Student: How does a binder grip a surface where charged side chains lie among greasy ones and exposed backbone? That is the problem at this site on a PqqD family protein from Actinomycetes.

The target sequence is: MSESDVRPSQVRYSKAPDLRLRPVEAAGCLMVFTPERPKVHWLNLAGWYLFELSDGSSGERIAAEYAEAVAGQVPRETALDQARDCLADLVARGILTTA

The starting minibinder, 94 residues long, is: SQEELYERLKKLLKEMAEESPQYKEEFEKDLEFLDEIKKEKGTEEAIKDGFNIVYEIGKILLKNLEKEGKEETEEYKNLKKKLKEMKKVLDLIN

Predicted starting complex, target first:
């Protein structure tokens, strides 16, 4: 019986190199250009916040900080899942890198 | 020429700023953003990277006007027209 899967909590997230960023205050979003996979992305406020938190910290720490920031709006376990899903999406798009 | 295309696209963006009271400041930020890319990387990059970003921003702002029920306003109609014109110019690069 496999009791644990300790993967993603130890993964560290950093901003990919050479991104071009353009905050759009009137729309509450961040536009991101990924030059290696030339494509424009936009991040809503939650994705923008998680992007900012991705400073080499572990996914566990990033998710916990997000959950605290949205405490009272979203149940904690839901916020943790949202953060993990968003971080994975940003990695898949080439906006974040992992170590 | 790349310089002619860049100047044509900038003219469209300046007109968008003049015609959109609600988003004038965002379009002015777009102009500054493009000037920085051109200074750093040259005209081809300002068109390829910069104006694609600016075009996507314009589409988001147009959608915001739709969400606010402003589809019949002159601001909305002007923005929609200018975005179509911008798209046509950008397609010449492809």
């Amino acid at each position: 019986m496999s009791e644990s899967d300790v993967r993603p909590s130890q993964v560290r997230y950093s901003k990919a190199p050479d991104l071009r960023l353009r905050p759009v205050e009137a729309a509450g979003c961040l536009m991101v250009f990924t030059p290696e996979r030339p494509k424009v992305h936009w991040l809503n406020l939650a994705g923008w916040y998680l992007f900012e938190l991705s400073d080499g910290s572990s996914g566990e720490r990033i998710a916990a900080e997000y959950a605290e920031a949205v405490a009272g709006q979203v149940p904690r376990e839901t916020a943790l899942d949202q953060a993990r899903d968003c971080l994975a999406d940003l990695v898949a798009r080439g906006i974040l890198t992992t170590a | 020429s790349q310089e002619e295309l860049y100047e044509r696209l900038k003219k469209l963006l300046k007109e968008m700023a003049e015609e959109s009271p609600q988003y004038k400041e965002e379009f002015e930020k777009d102009l500054e953003f493009l000037d920085e890319i051109k200074k750093e990387k040259g005209t081809e990059e300002a068109i390829k990277d910069g104006f694609n970003i600016v075009y996507e921003i314009g589409k988001i702002l147009l959608k915001n006007l739709e969400k606010e029920g402003k589809e019949e306003t002159e601001e909305y109609k002007n923005l929609k027209k200018k975005l179509k014109e911008m798209k046509k110019v950008l397609d010449l690069i492809n």

Tutor: It has to cover nonpolar surface while finding partners for the polar groups it buries. All structures and binding effects here come from computational prediction, with no laboratory measurement behind them. Each variant is made from the best design so far, the template.

Student: Binder D30, in helix 2, forms a salt bridge with target R22. How does D30W fare against the starting design?

Tutor: It is predicted to fare far worse, with no reliable placement on the target. Tryptophan removes the charge and adds bulk, and either could be responsible.

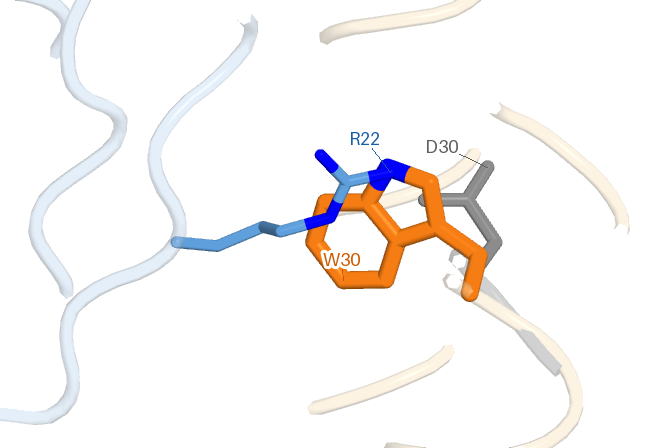
D30W is overlaid on the earlier pose near target R22, with the old side chain gray, the new one orange and the target blue. Throughout, dashed lines are the polar contacts of just the one model drawn; some don't hold up in repeat predictions, and the text doesn't count them.

Student: D30E keeps the charge that pairs with target R22. Does it bind more tightly than the template?

Tutor: No, far less tightly in the prediction, and its position on the target is uncertain. Charge alone seems insufficient: one extra methylene may misplace the carboxylate.

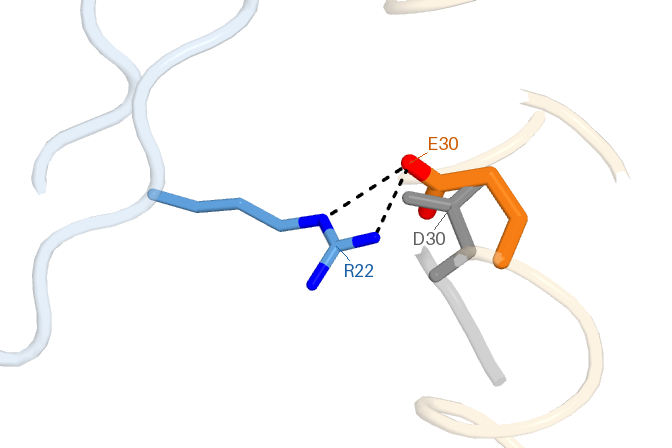
D30E is shown with target R22.

Student: Binder I60, in helix 3, rests against target M31 and W42. Which way does affinity move with I60W?

Tutor: Predicted affinity stays about level, so the template stands. The tryptophan keeps target W42 and exchanges M31 for A26 and A27, while binder E26 comes near the like-charged target E25. Gains and losses may cancel.

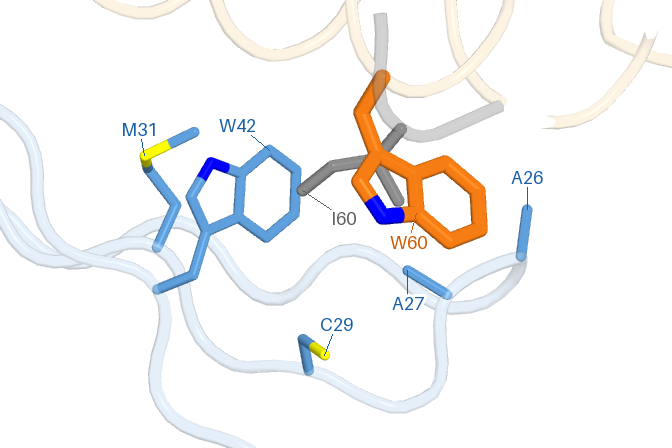
I60W is shown with target A26, A27, M31 and W42.

Student: Binder N64, in helix 3, only grazes target A26 and A27. If we swap in N64Q, does the binder hold on differently?

Tutor: Yes, it is predicted to hold on better, and N64Q enters the template. Glutamine hydrogen-bonds to the backbone of target A26 and lies against A27, probably because the longer side chain brings its amide within reach. Nearby, binder I53 takes over contact with target M31 from I57 and I60.

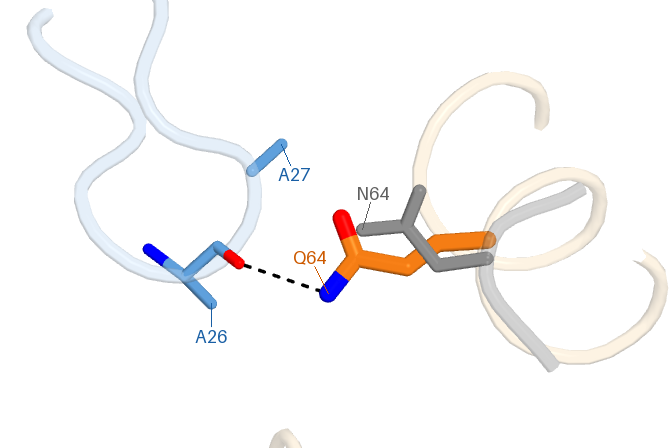
N64Q is shown with target A26 and A27.

Student: Binder K29, in helix 2, touches target R22 and forms a salt bridge with target E25. What does K29E do to complex formation?

Tutor: Complex formation is predicted to be disfavoured. The glutamate pairs with target R22 instead of E25. That arginine already has binder E26 and D30 as partners, so a third acid may not repay the lost bridge.

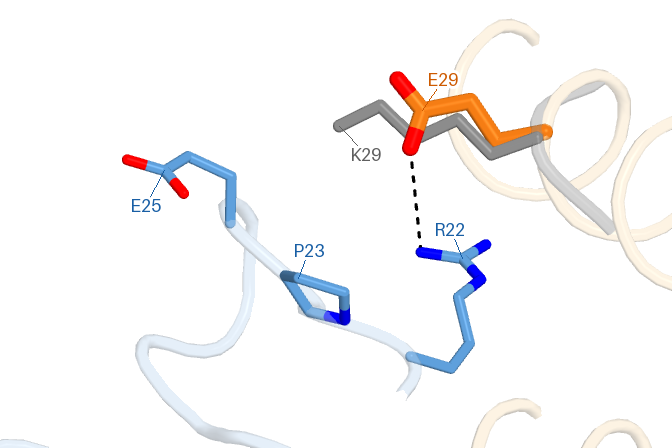
K29E is shown with target R22 and E25.

Student: Binder E26, in helix 2, makes a salt bridge and a backbone hydrogen bond with target R22. It also bonds to the backbone of target E25 and A26 and touches V24 and A26. How does E26F fare?

Tutor: Far worse, by prediction, and no dependable complex emerges. A phenyl ring cannot replace a carboxylate's polar interactions, which likely undoes this network.

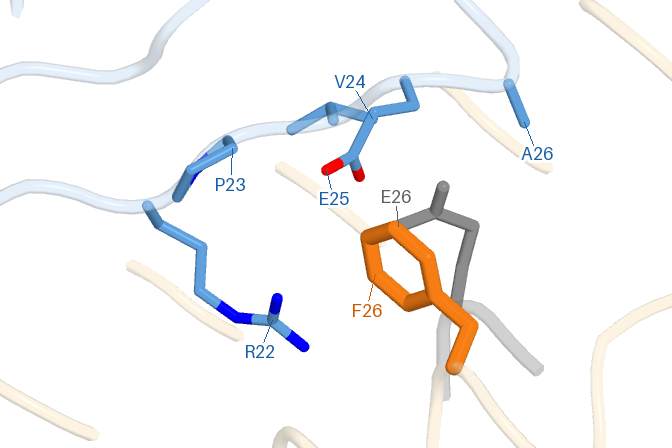
E26F is shown with target R22 through A26.

Student: Binder Q2, in helix 1, has no lasting contact with the target. Does Q2F bind more tightly?

Tutor: No, it is predicted to bind less tightly. Phenylalanine makes no lasting contact either. Some helix 3 packing changes, but the contacts do not explain the result.

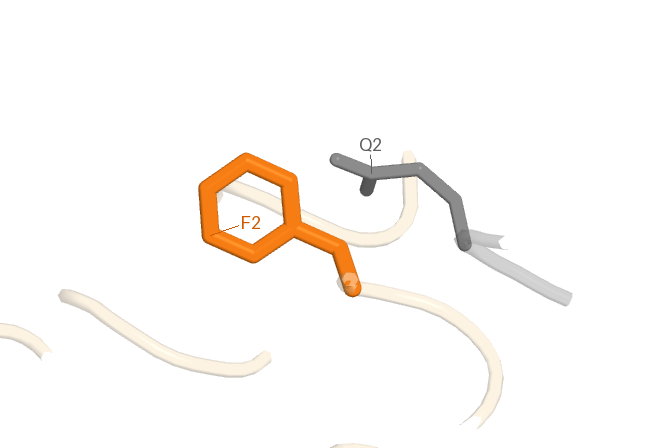
Q2F is shown with no target residue close enough to draw.

Student: Binder E56, in helix 3, leans on target V40. Which way does affinity move with E56Q?

Tutor: Downward, as computed. Glutamine touches target W42 instead, and binder K29 loses its bridge to target E25. Removing the charge may subtly change how the binder sits.

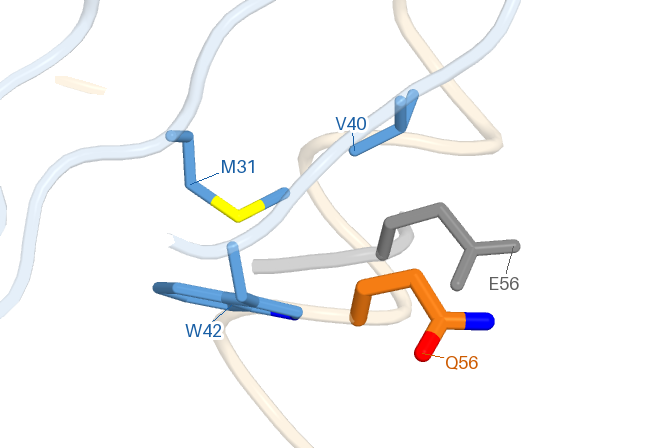
E56Q is shown with target M31, V40 and W42.

Student: Binder I37, in helix 2, lies against target R20. Does I37Q change the binder's hold?

Tutor: Yes, the predicted hold weakens. Glutamine only brushes target R20, and binder F33 loses contact with that arginine too. A nonpolar side chain probably suits the arginine's hydrocarbon stem better.

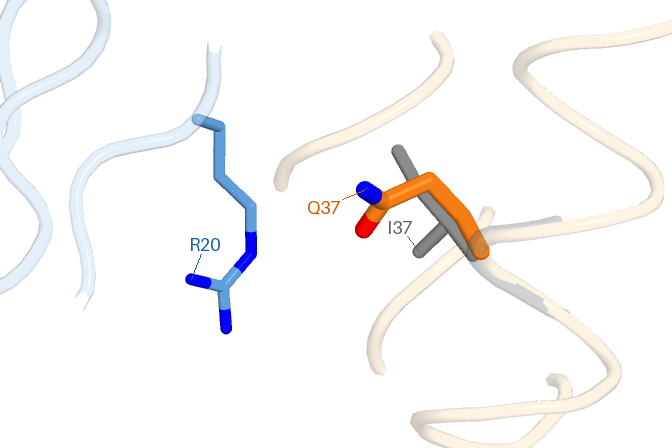
I37Q is shown with target R20.

Student: Binder I53, in helix 3, contacts target M31 and F33. What is expected of complex formation with I53L?

Tutor: It is predicted to be strongly disfavoured, with no trustworthy binding arrangement. Leucine has the same size and similar greasiness, so the position of the branch seems to matter.

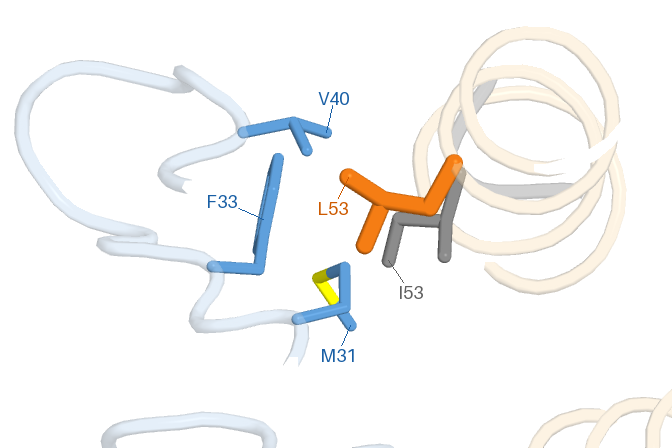
I53L is overlaid on the earlier pose near target M31, F33 and V40.

Student: Back at the salt bridge between binder D30 and target R22, how does D30Q fare?

Tutor: It is predicted to fare far worse, and the binder cannot be placed with confidence. Glutamine is both longer and neutral, consistent with a need for aspartate's short reach and perhaps its charge.

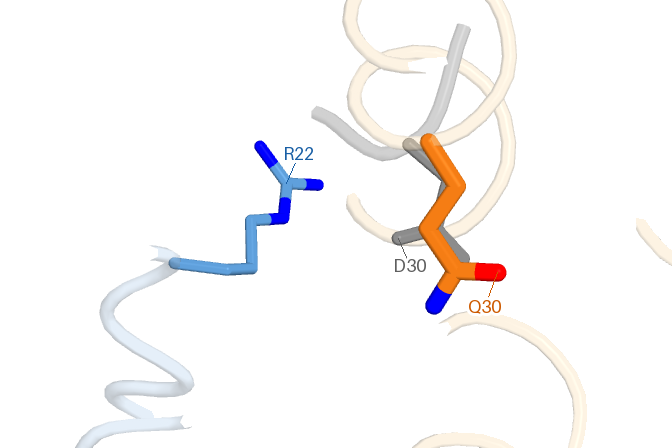
D30Q is shown with target R22.

Student: With N64Q in the template, binder D30 still pairs with target R22. Does D30W bind more tightly in this background?

Tutor: No, predicted binding is far weaker, again without a reliable pose. The added hydrogen bond from binder Q64 apparently cannot make up for losing the aspartate.

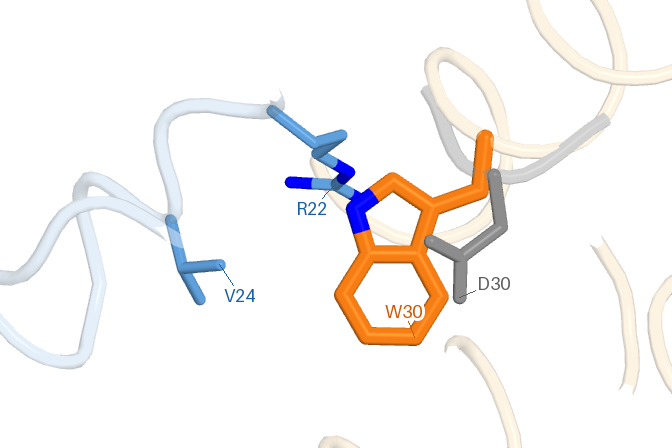
D30W is overlaid on the earlier pose near target R22 and V24.

Student: Binder I60 now touches only target W42. Where does affinity go with I60Y?

Tutor: Computed affinity stays roughly put, and isoleucine remains. Tyrosine keeps target W42 and adds A27 and C29. As with tryptophan, there seems to be room for a ring but little reward.

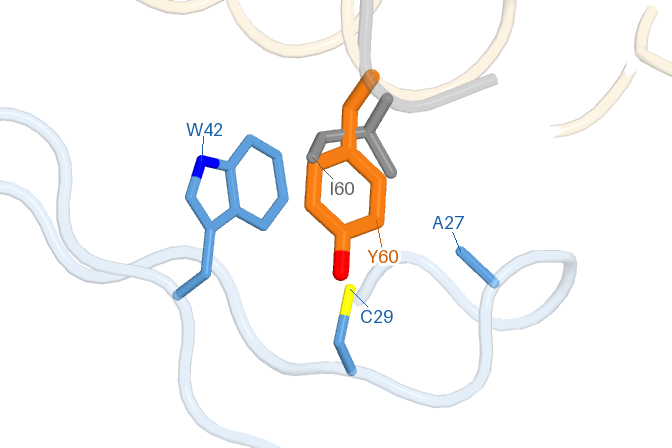
I60Y is shown with target A27, C29 and W42.

Student: I37V shortens the binder side chain lying against target R20. Does the hold change?

Tutor: Yes, it is predicted to loosen. Valine still touches target R20 but presumably covers less of it. Together with I37Q, this suggests that both size and nonpolar character count.

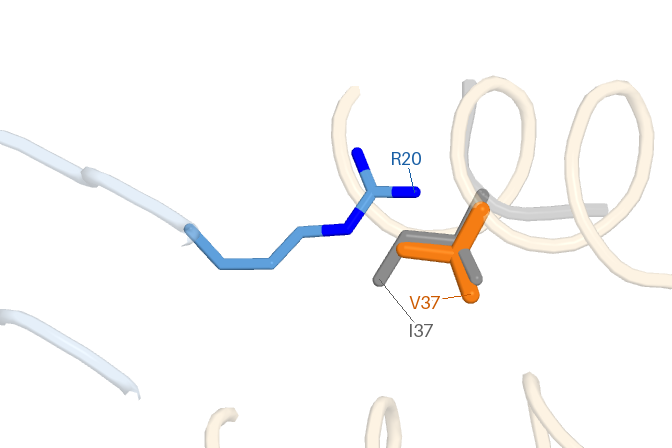
I37V is shown with target R20.

Student: Binder G50, in helix 3, makes no consistent target contact. How does G50F affect complex formation?

Tutor: Complex formation is predicted to be favoured, and G50F joins the template. The ring meets target M31 and the pose shifts. Binder F33 gains target L21 and F33, and binder I37 also reaches target F33. Binder E26 lets go of target V24 and E25, and binder K29 loses its salt bridge. The new nonpolar packing probably outweighs those losses, and replacing glycine may also steady the helix.

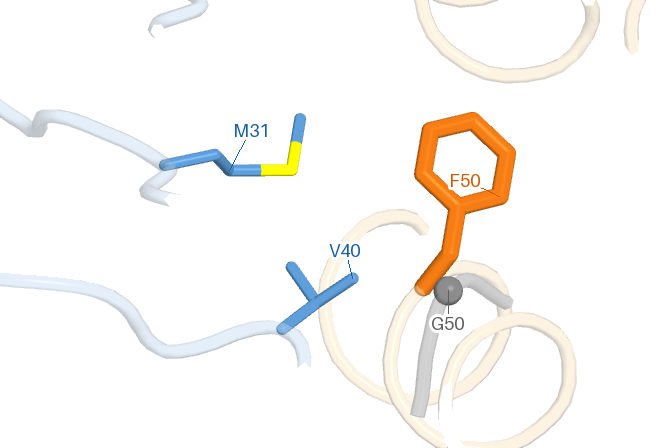
G50F is shown with target M31 and V40, the old binder overlaid on the new pose.

Student: Binder E40, in a loop, forms a salt bridge with target R20 and touches target F33. How does E40Y fare?

Tutor: Better, in the prediction, so E40Y is carried forward. Tyrosine hydrogen-bonds to target R20 and rests against R20, F33 and P35, while binder E36 takes up a salt bridge with that arginine. The likely benefit is broader coverage with the charge still paired.

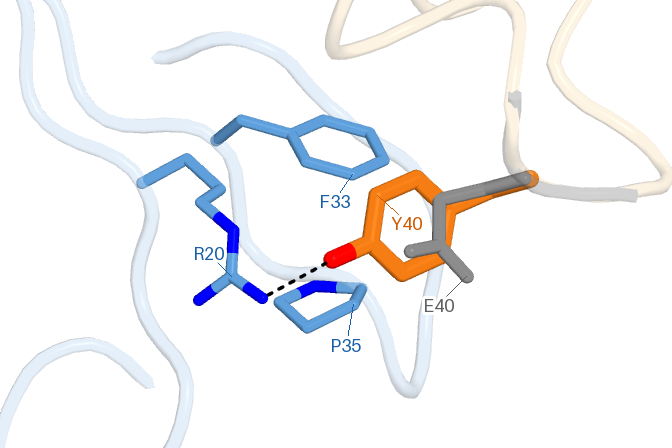
E40Y is shown with target R20, F33 and P35.

Student: Binder I57, in helix 3, sits against target V24, C29 and W42. Does I57Y bind more tightly?

Tutor: No, about as tightly by prediction, so the template is unchanged. Tyrosine keeps target V24 and gains A27 but leaves C29 and W42, and binder Q64 loses its bond to the target backbone. It looks like an even trade.

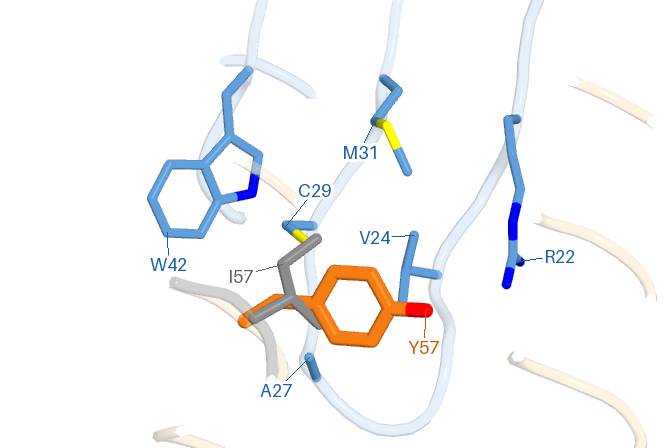
I57Y is shown with target V24, A27, C29 and W42.

Student: Binder E26 still has its salt bridge and backbone hydrogen bond with target R22, plus its bond to the backbone of target A26. Which way does E26R move affinity?

Tutor: Predicted affinity moves downward. The new arginine keeps the backbone bond with target R22 and touches V24 and A26, but the salt bridge and the hydrogen bond to A26 disappear. Binder Y23 also loses target A26. Placing a positive charge beside target R22 probably adds to the cost.

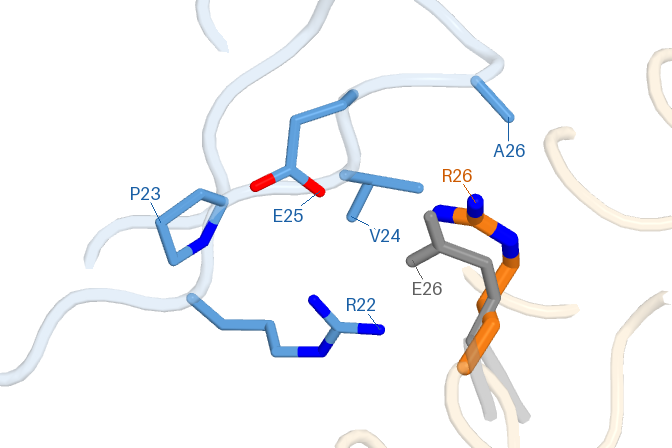
E26R is shown with target R22 through A26.

Student: Binder T43, in a loop, touches target F33. If we swap in T43I, does the binder hold on differently?

Tutor: Not really; the predicted hold is much the same, and threonine stays. Isoleucine also touches target F33, and binder E45 gains a salt bridge with target K39. Either side chain seems adequate here.

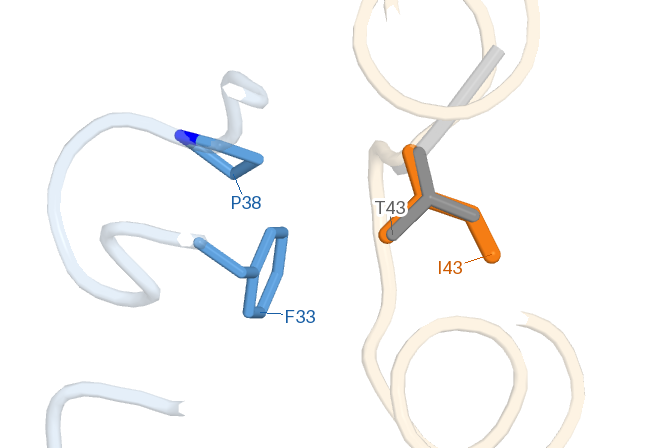
T43I is shown with target F33 and P38.

Student: Which design comes out best overall?

Tutor: The one carrying N64Q, G50F and E40Y. It is predicted to bind far better than the start, with a confidently modelled interface.

Its sequence is: SQEELYERLKKLLKEMAEESPQYKEEFEKDLEFLDEIKKYKGTEEAIKDFFNIVYEIGKILLKQLEKEGKEETEEYKNLKKKLKEMKKVLDLIN

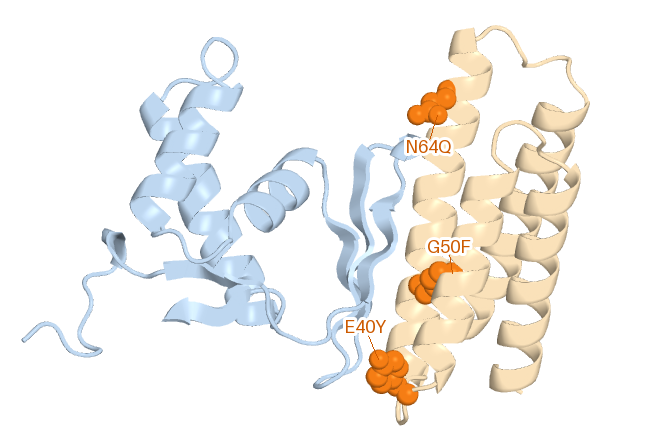
The whole final complex shows the target in pale blue, the binder in pale orange and the mutated side chains as orange spheres.

Student: So what does this target want from a binder?

Tutor: The predictions favour acids at binder positions 26 and 30 to meet target R22, specifically aspartate at 30. They favour nonpolar packing alongside, with binder F50 on target M31, I53 on target M31, V40 and W42, and I37 on target F33. Binder F33 also makes broad contact, though no variant tests it. Around these, they favour side chains that reach a hydrogen-bond partner: binder Y40 for target R20, and binder Q64 for the backbone of target A26.

On the binder, they argue against replacing either of those acids, changing the branching at 53, making 37 smaller or polar, reversing the charge of K29, neutralising E56 or putting phenylalanine at 2. Aromatic rings at 57 and 60, or isoleucine at 43, are tolerated but bring no predicted gain.